# Substitutions in a minibinder against an Acidobacteriota toxin

The target was a toxin from Acidobacteriota.

Target sequence: MAAFRFSRRAEADLLSIGDYTLRTWGKTQAARYLGELEVCCQTLSDNPALGRLCDEVRPGLRRLEHGKHVVFYRQERGGILVSRILHQGMLPELHSTEDQDDEP

Starting binder sequence: NVPYSNLPIFKLHIKMAISEVEKALKSGKPMSAKEYKDYIAELKSLRKEAKAAGADDDESMKKLIKKLDKLIKRLEKMLKEAEKKQ

Co-folded model of the target and the binder:
């Protein structure tokens, strides 16, 4: 099974999603959504070509929508690096704030 | 000995469990001894899992484990009091 890991900014994105969903939906629905995101990330790690190329943002970047969020990632040896997980209304921020935020 | 390849996701599960218990305690609703025991068991299971995975070396996980410890102790005291009143 291929693996996935999160950049530092994607970790912060994930924590923000968890806090918001917990406050808004309660634990049961928040846990379900987090599980769906986890499955989504695993699926992309196994099949990185499933997401659309976003070369206009960064060479090699891909995106896939899940629920109200878009998972941005790139392929790496043995899986994927998740670069960001952004709410659909926050997509304009991708162009201005994500350069050089990937972990080495 | 559970390998933990997705530490940020695990941290979220711990935060959500803590938040649920804190919310229940702040609500002022009386809790049964069973409810205390169920929460204590869940929090202890998460703490054990974190330590077994070696995640207690991570700084943010260390902070979460400290919160788990404090909340478990608080719940154990409240359970003891609830059992006295039966």
């Amino acid at each position: 099974m291929a693996a996935f890991r999160f950049s530092r900014r994607a970790e912060a994105d994930l924590l923000s999603i968890g806090d918001y969903t917990l406050r808004t939906w309660g634990k049961t629905q928040a846990a379900r959504y987090l599980g769906e995101l986890e499955v989504c990330c695993q699926t992309l790690s196994d099949n990185p070509a499933l997401g659309r190329l976003c070369d206009e943002v960064r060479p090699g970047l891909r995106r896939l929508e899940h629920g109200k969020h878009v998972v941005f990632y790139r392929q790496e040896r043995g899986g994927i690096l998740v670069s960001r997980i952004l709410h659909q209304g926050m997509l304009p921020e991708l162009h201005s704030t994500e350069d050089q935020d990937d972990e080495p | 000995n559970v390998p933990y390849s997705n530490l940020p996701i695990f941290k979220l599960h711990i935060k959500m469990a803590i938040s649920e218990v804190e919310k229940a305690l702040k609500s002022g609703k009386p809790m049964s001894a069973k409810e205390y025991k169920d929460y204590i068991a869940e929090l202890k299971s998460l703490r054990k899992e974190a330590k077994a995975a070696g995640a207690d070396d991570d700084e943010s996980m260390k902070k979460l484990i400290k919160k788990l410890d404090k909340l478990i102790k608080r719940l154990e005291k409240m359970l003891k009091e609830a059992e006295k009143k039966q």

Every structure and binding outcome here was predicted by computation, and none was measured.

## L12K+E20R

The L12K+E20R variant was one to drop, predicted to bind worse than the starting design. Both substitutions put positive charge on the binder's first helix. Neither design could be placed reliably on the target, so we had no contacts to explain the difference. The start remained the incumbent, our best design so far.

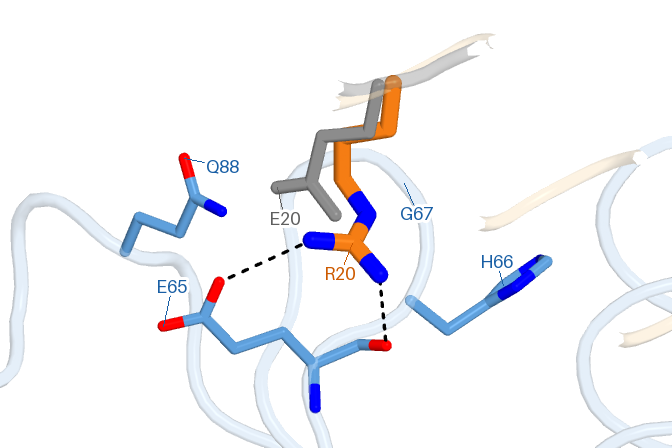
E20R near target E65, H66, G67 and Q88, with the old binder laid onto the new pose, the old side chain gray, the new one orange and target residues blue. These views use one predicted model apiece and draw its polar contacts as dashes; the discussion ignores those that don't recur across predictions.

## S5R+E42D

Edited by S5R+E42D, the binder was expected to bind less strongly. A loop serine became arginine, and an acid in the second helix grew shorter. Again there was no trustworthy pose to tell us why, and the start stayed.

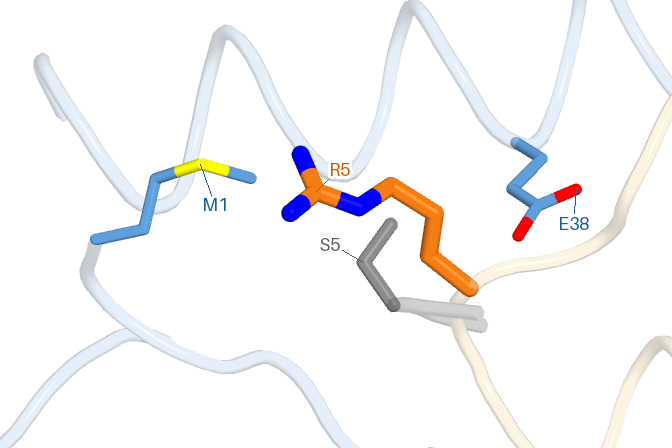
S5R with target M1 and E38, the old binder laid onto the new pose.

## L12T

The L12T variant showed improved predicted binding and became the incumbent. We now had a credible complex, with T12 on the binder's first helix resting against target L34. Threonine is smaller than leucine but still offers a methyl group, so it may have let the helix settle closer to the target.

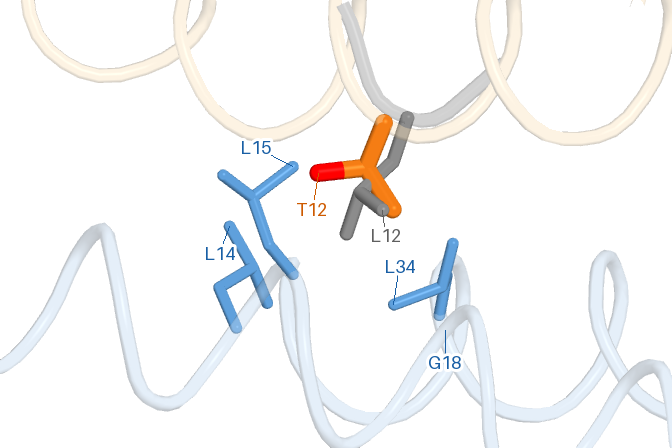
L12T among target L14, L15, G18 and L34.

## N6H

Next came N6H, modelled to bind about as tightly as the incumbent. In the binder's loop, N6 had only grazed target F4 and E38. Histidine lay against both and hydrogen-bonded to E38. Notice that the added contact brought no clear gain, so N6 stayed.

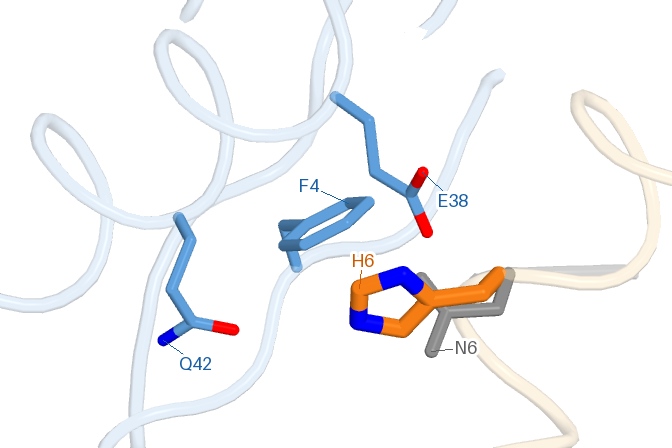
N6H beside target F4, E38 and Q42.

## I9N+M16F

Predicted binding strength for I9N+M16F was far lower than for the incumbent. These first-helix residues had covered a largely hydrophobic surface: I9 met target F4, F6, L14 and E38, while M16 met target G18, L22, A30, A31 and L34. The variant had no dependable pose. A polar asparagine could have spoiled the first patch, or a rigid ring could have crowded the second, but we could not separate the two.

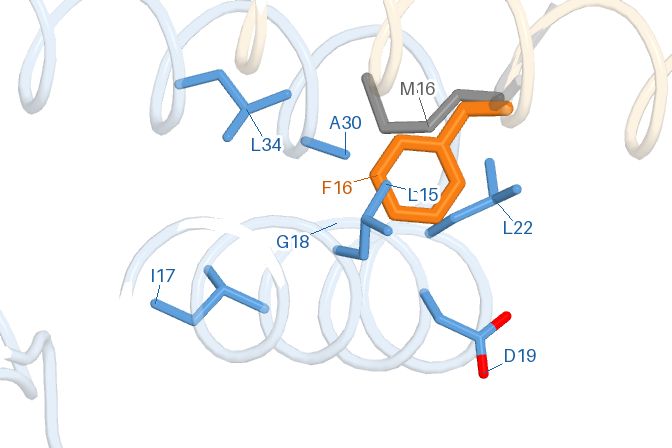
M16F near target G18, L22, A30 and L34, the variant laid onto the earlier design's pose.

## P8D+T12M

The P8D+T12M variant was a discard, computed to bind far worse. In the first helix, P8 had leaned on target F6 and E11, and T12 on target L34; afterward, the binder's placement was uncertain. Aspartate may have been repelled by E11, and methionine may have restored the bulk that L12T had removed.

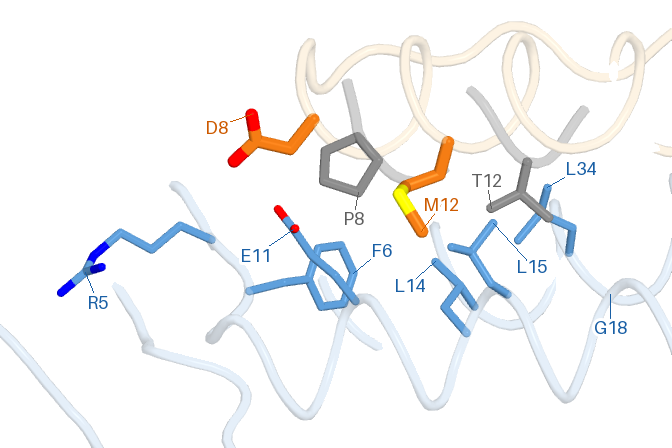
P8D+T12M with target F6, E11, L14, L15 and L34.

## S5R

With S5R alone, the binder was expected to bind about as strongly as before, and the incumbent stood. Loop residue S5 had touched target F4 and hydrogen-bonded to its backbone, whereas arginine lay against target A3. At this stage, the loop apparently could trade one contact for another.

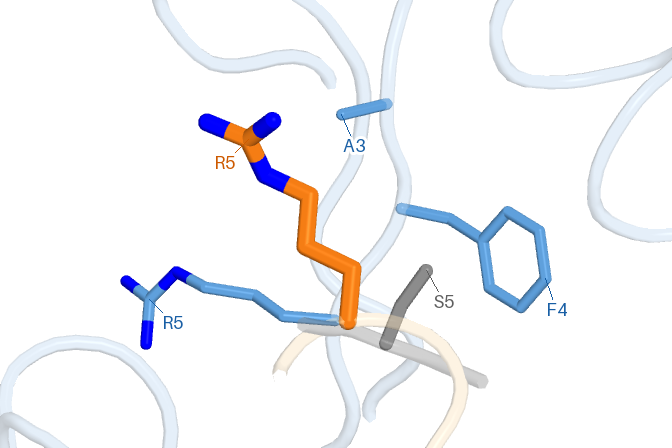
S5R alongside target A3, F4 and R5.

## E20Y+E42Q

The E20Y+E42Q variant showed sharply reduced predicted binding and was set aside. Binder E20 and E42, one on each of the first two helices, had both formed salt bridges with target K27. With both charges gone, no convincing pose remained. That suggested K27 needed an acidic partner, although tyrosine's bulk could also have contributed.

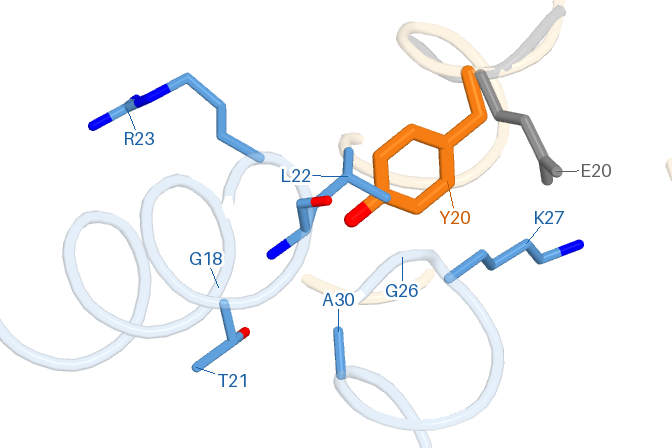
E20Y near target T21, L22 and K27, the variant laid onto the earlier design's pose.

## M16K+E20R

Then came M16K+E20R, modelled as a far looser binder than the incumbent. Binder M16 had occupied the nonpolar patch around target L22 and L34, and E20 had paired with target K27. The variant could not be positioned with confidence. Burying a lysine is usually costly, and arginine would have faced a like charge, so either could have been responsible.

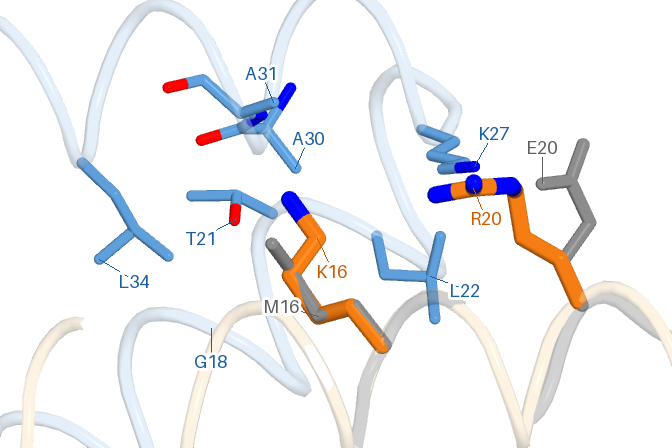
M16K+E20R near target L22, K27, A30 and L34, the variant laid onto the earlier design's pose.

## A17T+S19T

Computed binding strength for A17T+S19T was far higher than for the incumbent, and both substitutions were carried forward with L12T. On the first helix, A17 had scarcely reached target K27, and S19 had just brushed target L22. Now T17 packed against K27 and hydrogen-bonded to it, while T19 sat against L22. Threonine plausibly supplied a useful hydroxyl at one site and a useful methyl at the other.

Contacts shifted elsewhere too. Binder Y4 gained packing against target E38, the backbone of binder S5 hydrogen-bonded to that same glutamate, and binder N6 bonded to the backbone of target F4. Binder H13 lost contact with target A31. We could not credit either threonine alone.

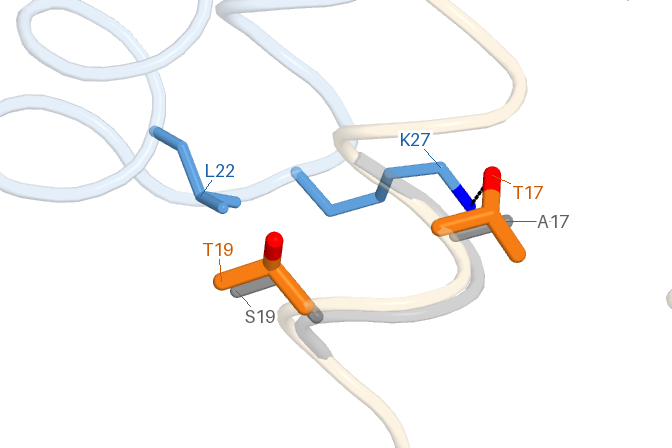
A17T+S19T facing target L22 and K27.

## E20K

The E20K variant was not a keeper, as it was predicted to bind worse than the new incumbent. Lysine still touched target K27, but the glutamate's salt bridge was gone. Here we had binder position 20 in isolation, and the likely problem was one positive charge placed beside another.

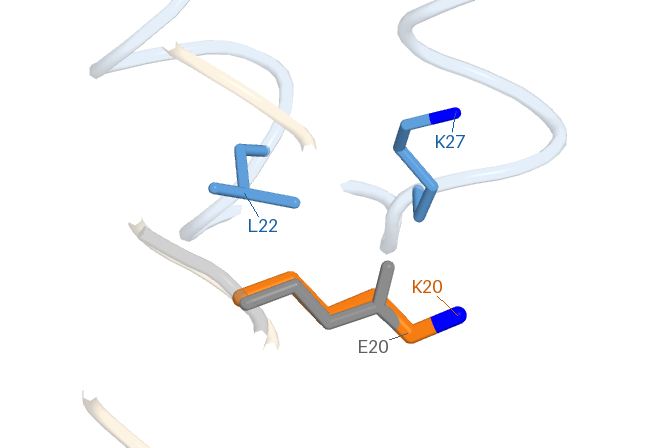
E20K next to target L22 and K27.

## N6L+P8R

Given N6L+P8R, the binder was expected to bind much less strongly. Its N6 had contacted target F4 and F6, with hydrogen bonds to the F4 backbone and, through its own backbone, to target E38. Its P8 had rested on target F6 and E11. No reliable pose survived. Leucine cannot make a side-chain hydrogen bond, and replacing proline may have loosened the start of the helix, but neither effect was isolated.

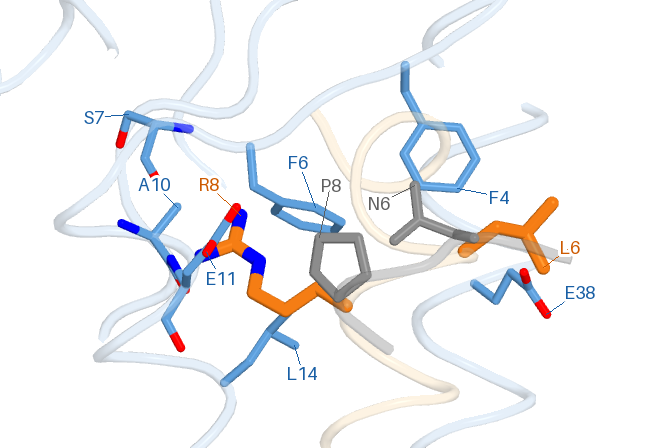
N6L+P8R near target F4, F6, E11 and E38, the variant laid onto the earlier design's pose.

## Y4D+T12W

The Y4D+T12W variant showed greatly reduced binding in the prediction. Binder loop residue Y4 had covered target L34, G35 and E38 and hydrogen-bonded to the backbone of target A31, while T12 had nestled against target L15 and L34. The variant's placement was unresolved. Aspartate replaced a ring with a negative charge near E38, and tryptophan was probably too large for position 12; either might have sufficed.

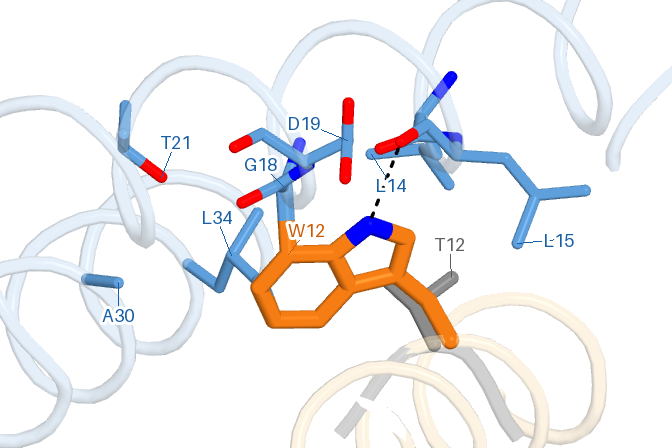
T12W among target L14, L15, G18 and L34.

## S5Y

We turned to S5Y, which was modelled as a looser binder than the incumbent. By now, binder S5 held target E38 through both backbone and side-chain hydrogen bonds. Tyrosine made no lasting target contact. The binder also lost N6's backbone bond to E38, I9's packing against target F4, and E20's salt bridge with target K27. The ring may have displaced the loop. Arginine had been tolerated here, but that was before S5 engaged E38.

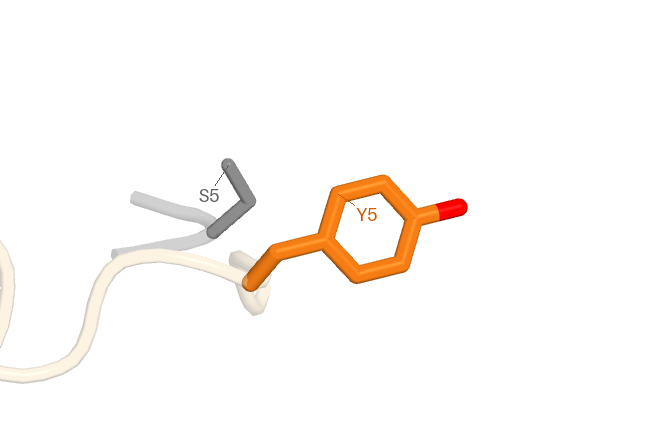
S5Y with the old binder laid onto the new pose and no target residue close enough to draw.

## T19E+E42K

Binding strength for T19E+E42K was predicted to be far below the incumbent's. Binder T19 had lain against target L22, and E42 had formed a salt bridge with target K27; the variant had no well-defined pose. A charge against leucine and a lysine facing lysine were both plausible causes.

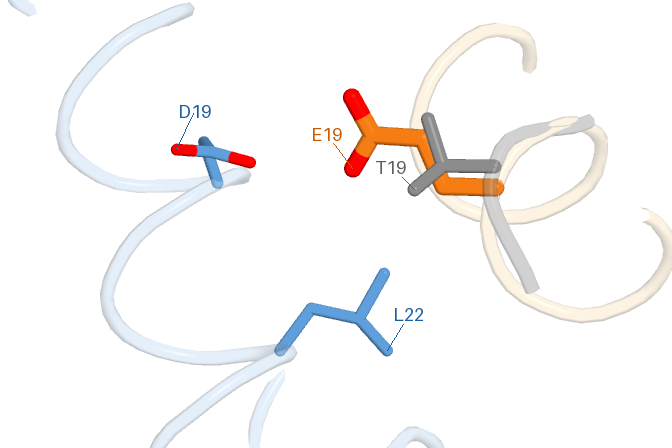
T19E beside target D19 and L22.

## Y4F+E20D

The Y4F+E20D variant was a keeper, predicted to bind better than the incumbent. The binder's new F4 kept the packing against target L34, G35 and E38 while giving up tyrosine's hydrogen bond to the A31 backbone. Binder D20 touched target L22 as well as K27, but without the salt bridge. So neither polar interaction appeared essential. The shorter acid may have fitted more snugly, though the contacts did not clearly explain the gain or assign it to one substitution.

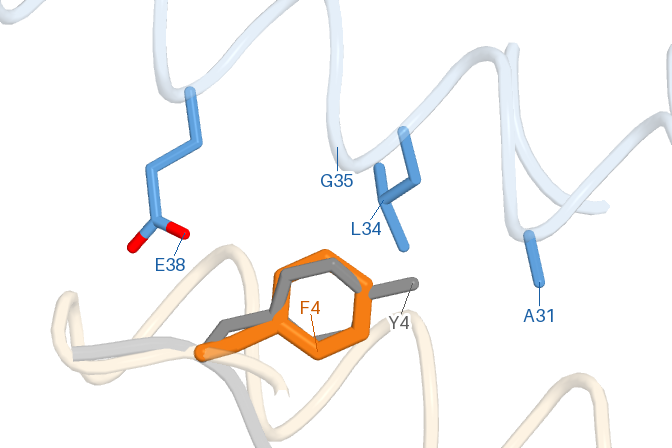
Y4F with target A31, L34, G35 and E38.

## What the predictions favored

The best design carried Y4F+L12T+A17T+S19T+E20D. It had a confidently modelled interface and was predicted to bind far better than the start.

Final binder sequence: NVPFSNLPIFKTHIKMTITDVEKALKSGKPMSAKEYKDYIAELKSLRKEAKAAGADDDESMKKLIKKLDKLIKRLEKMLKEAEKKQ

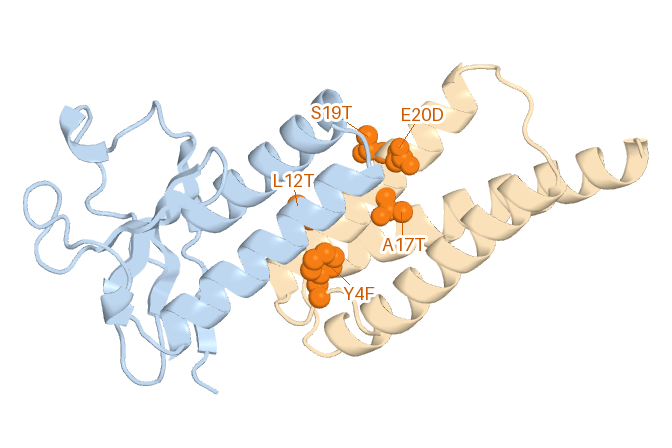
The whole final complex, with the target pale blue, the binder pale orange and side chains that differ from the start as orange spheres.

So what did this target want? The predictions favored a largely nonpolar helix face, with binder P8, I9 and M16 spanning the surface from target F4 and F6 to L22 and L34. Position 12 did best with a compact threonine. In the binder's loop, they favored an aromatic ring at 4, a serine at 5 that could hydrogen-bond to target E38, and a polar residue at 6.

Around target L22 and K27, the predictions favored binder threonines at 17 and 19 and acids at 20 and 42, with E42 supplying the salt bridge.

Single substitutions argued against lysine at binder position 20 and tyrosine at 5. Paired substitutions, where blame was less certain, argued against bulk at 12, polar or charged replacements at 8, 9 and 16, acids at 4 and 19, and removing the negative charge around target K27.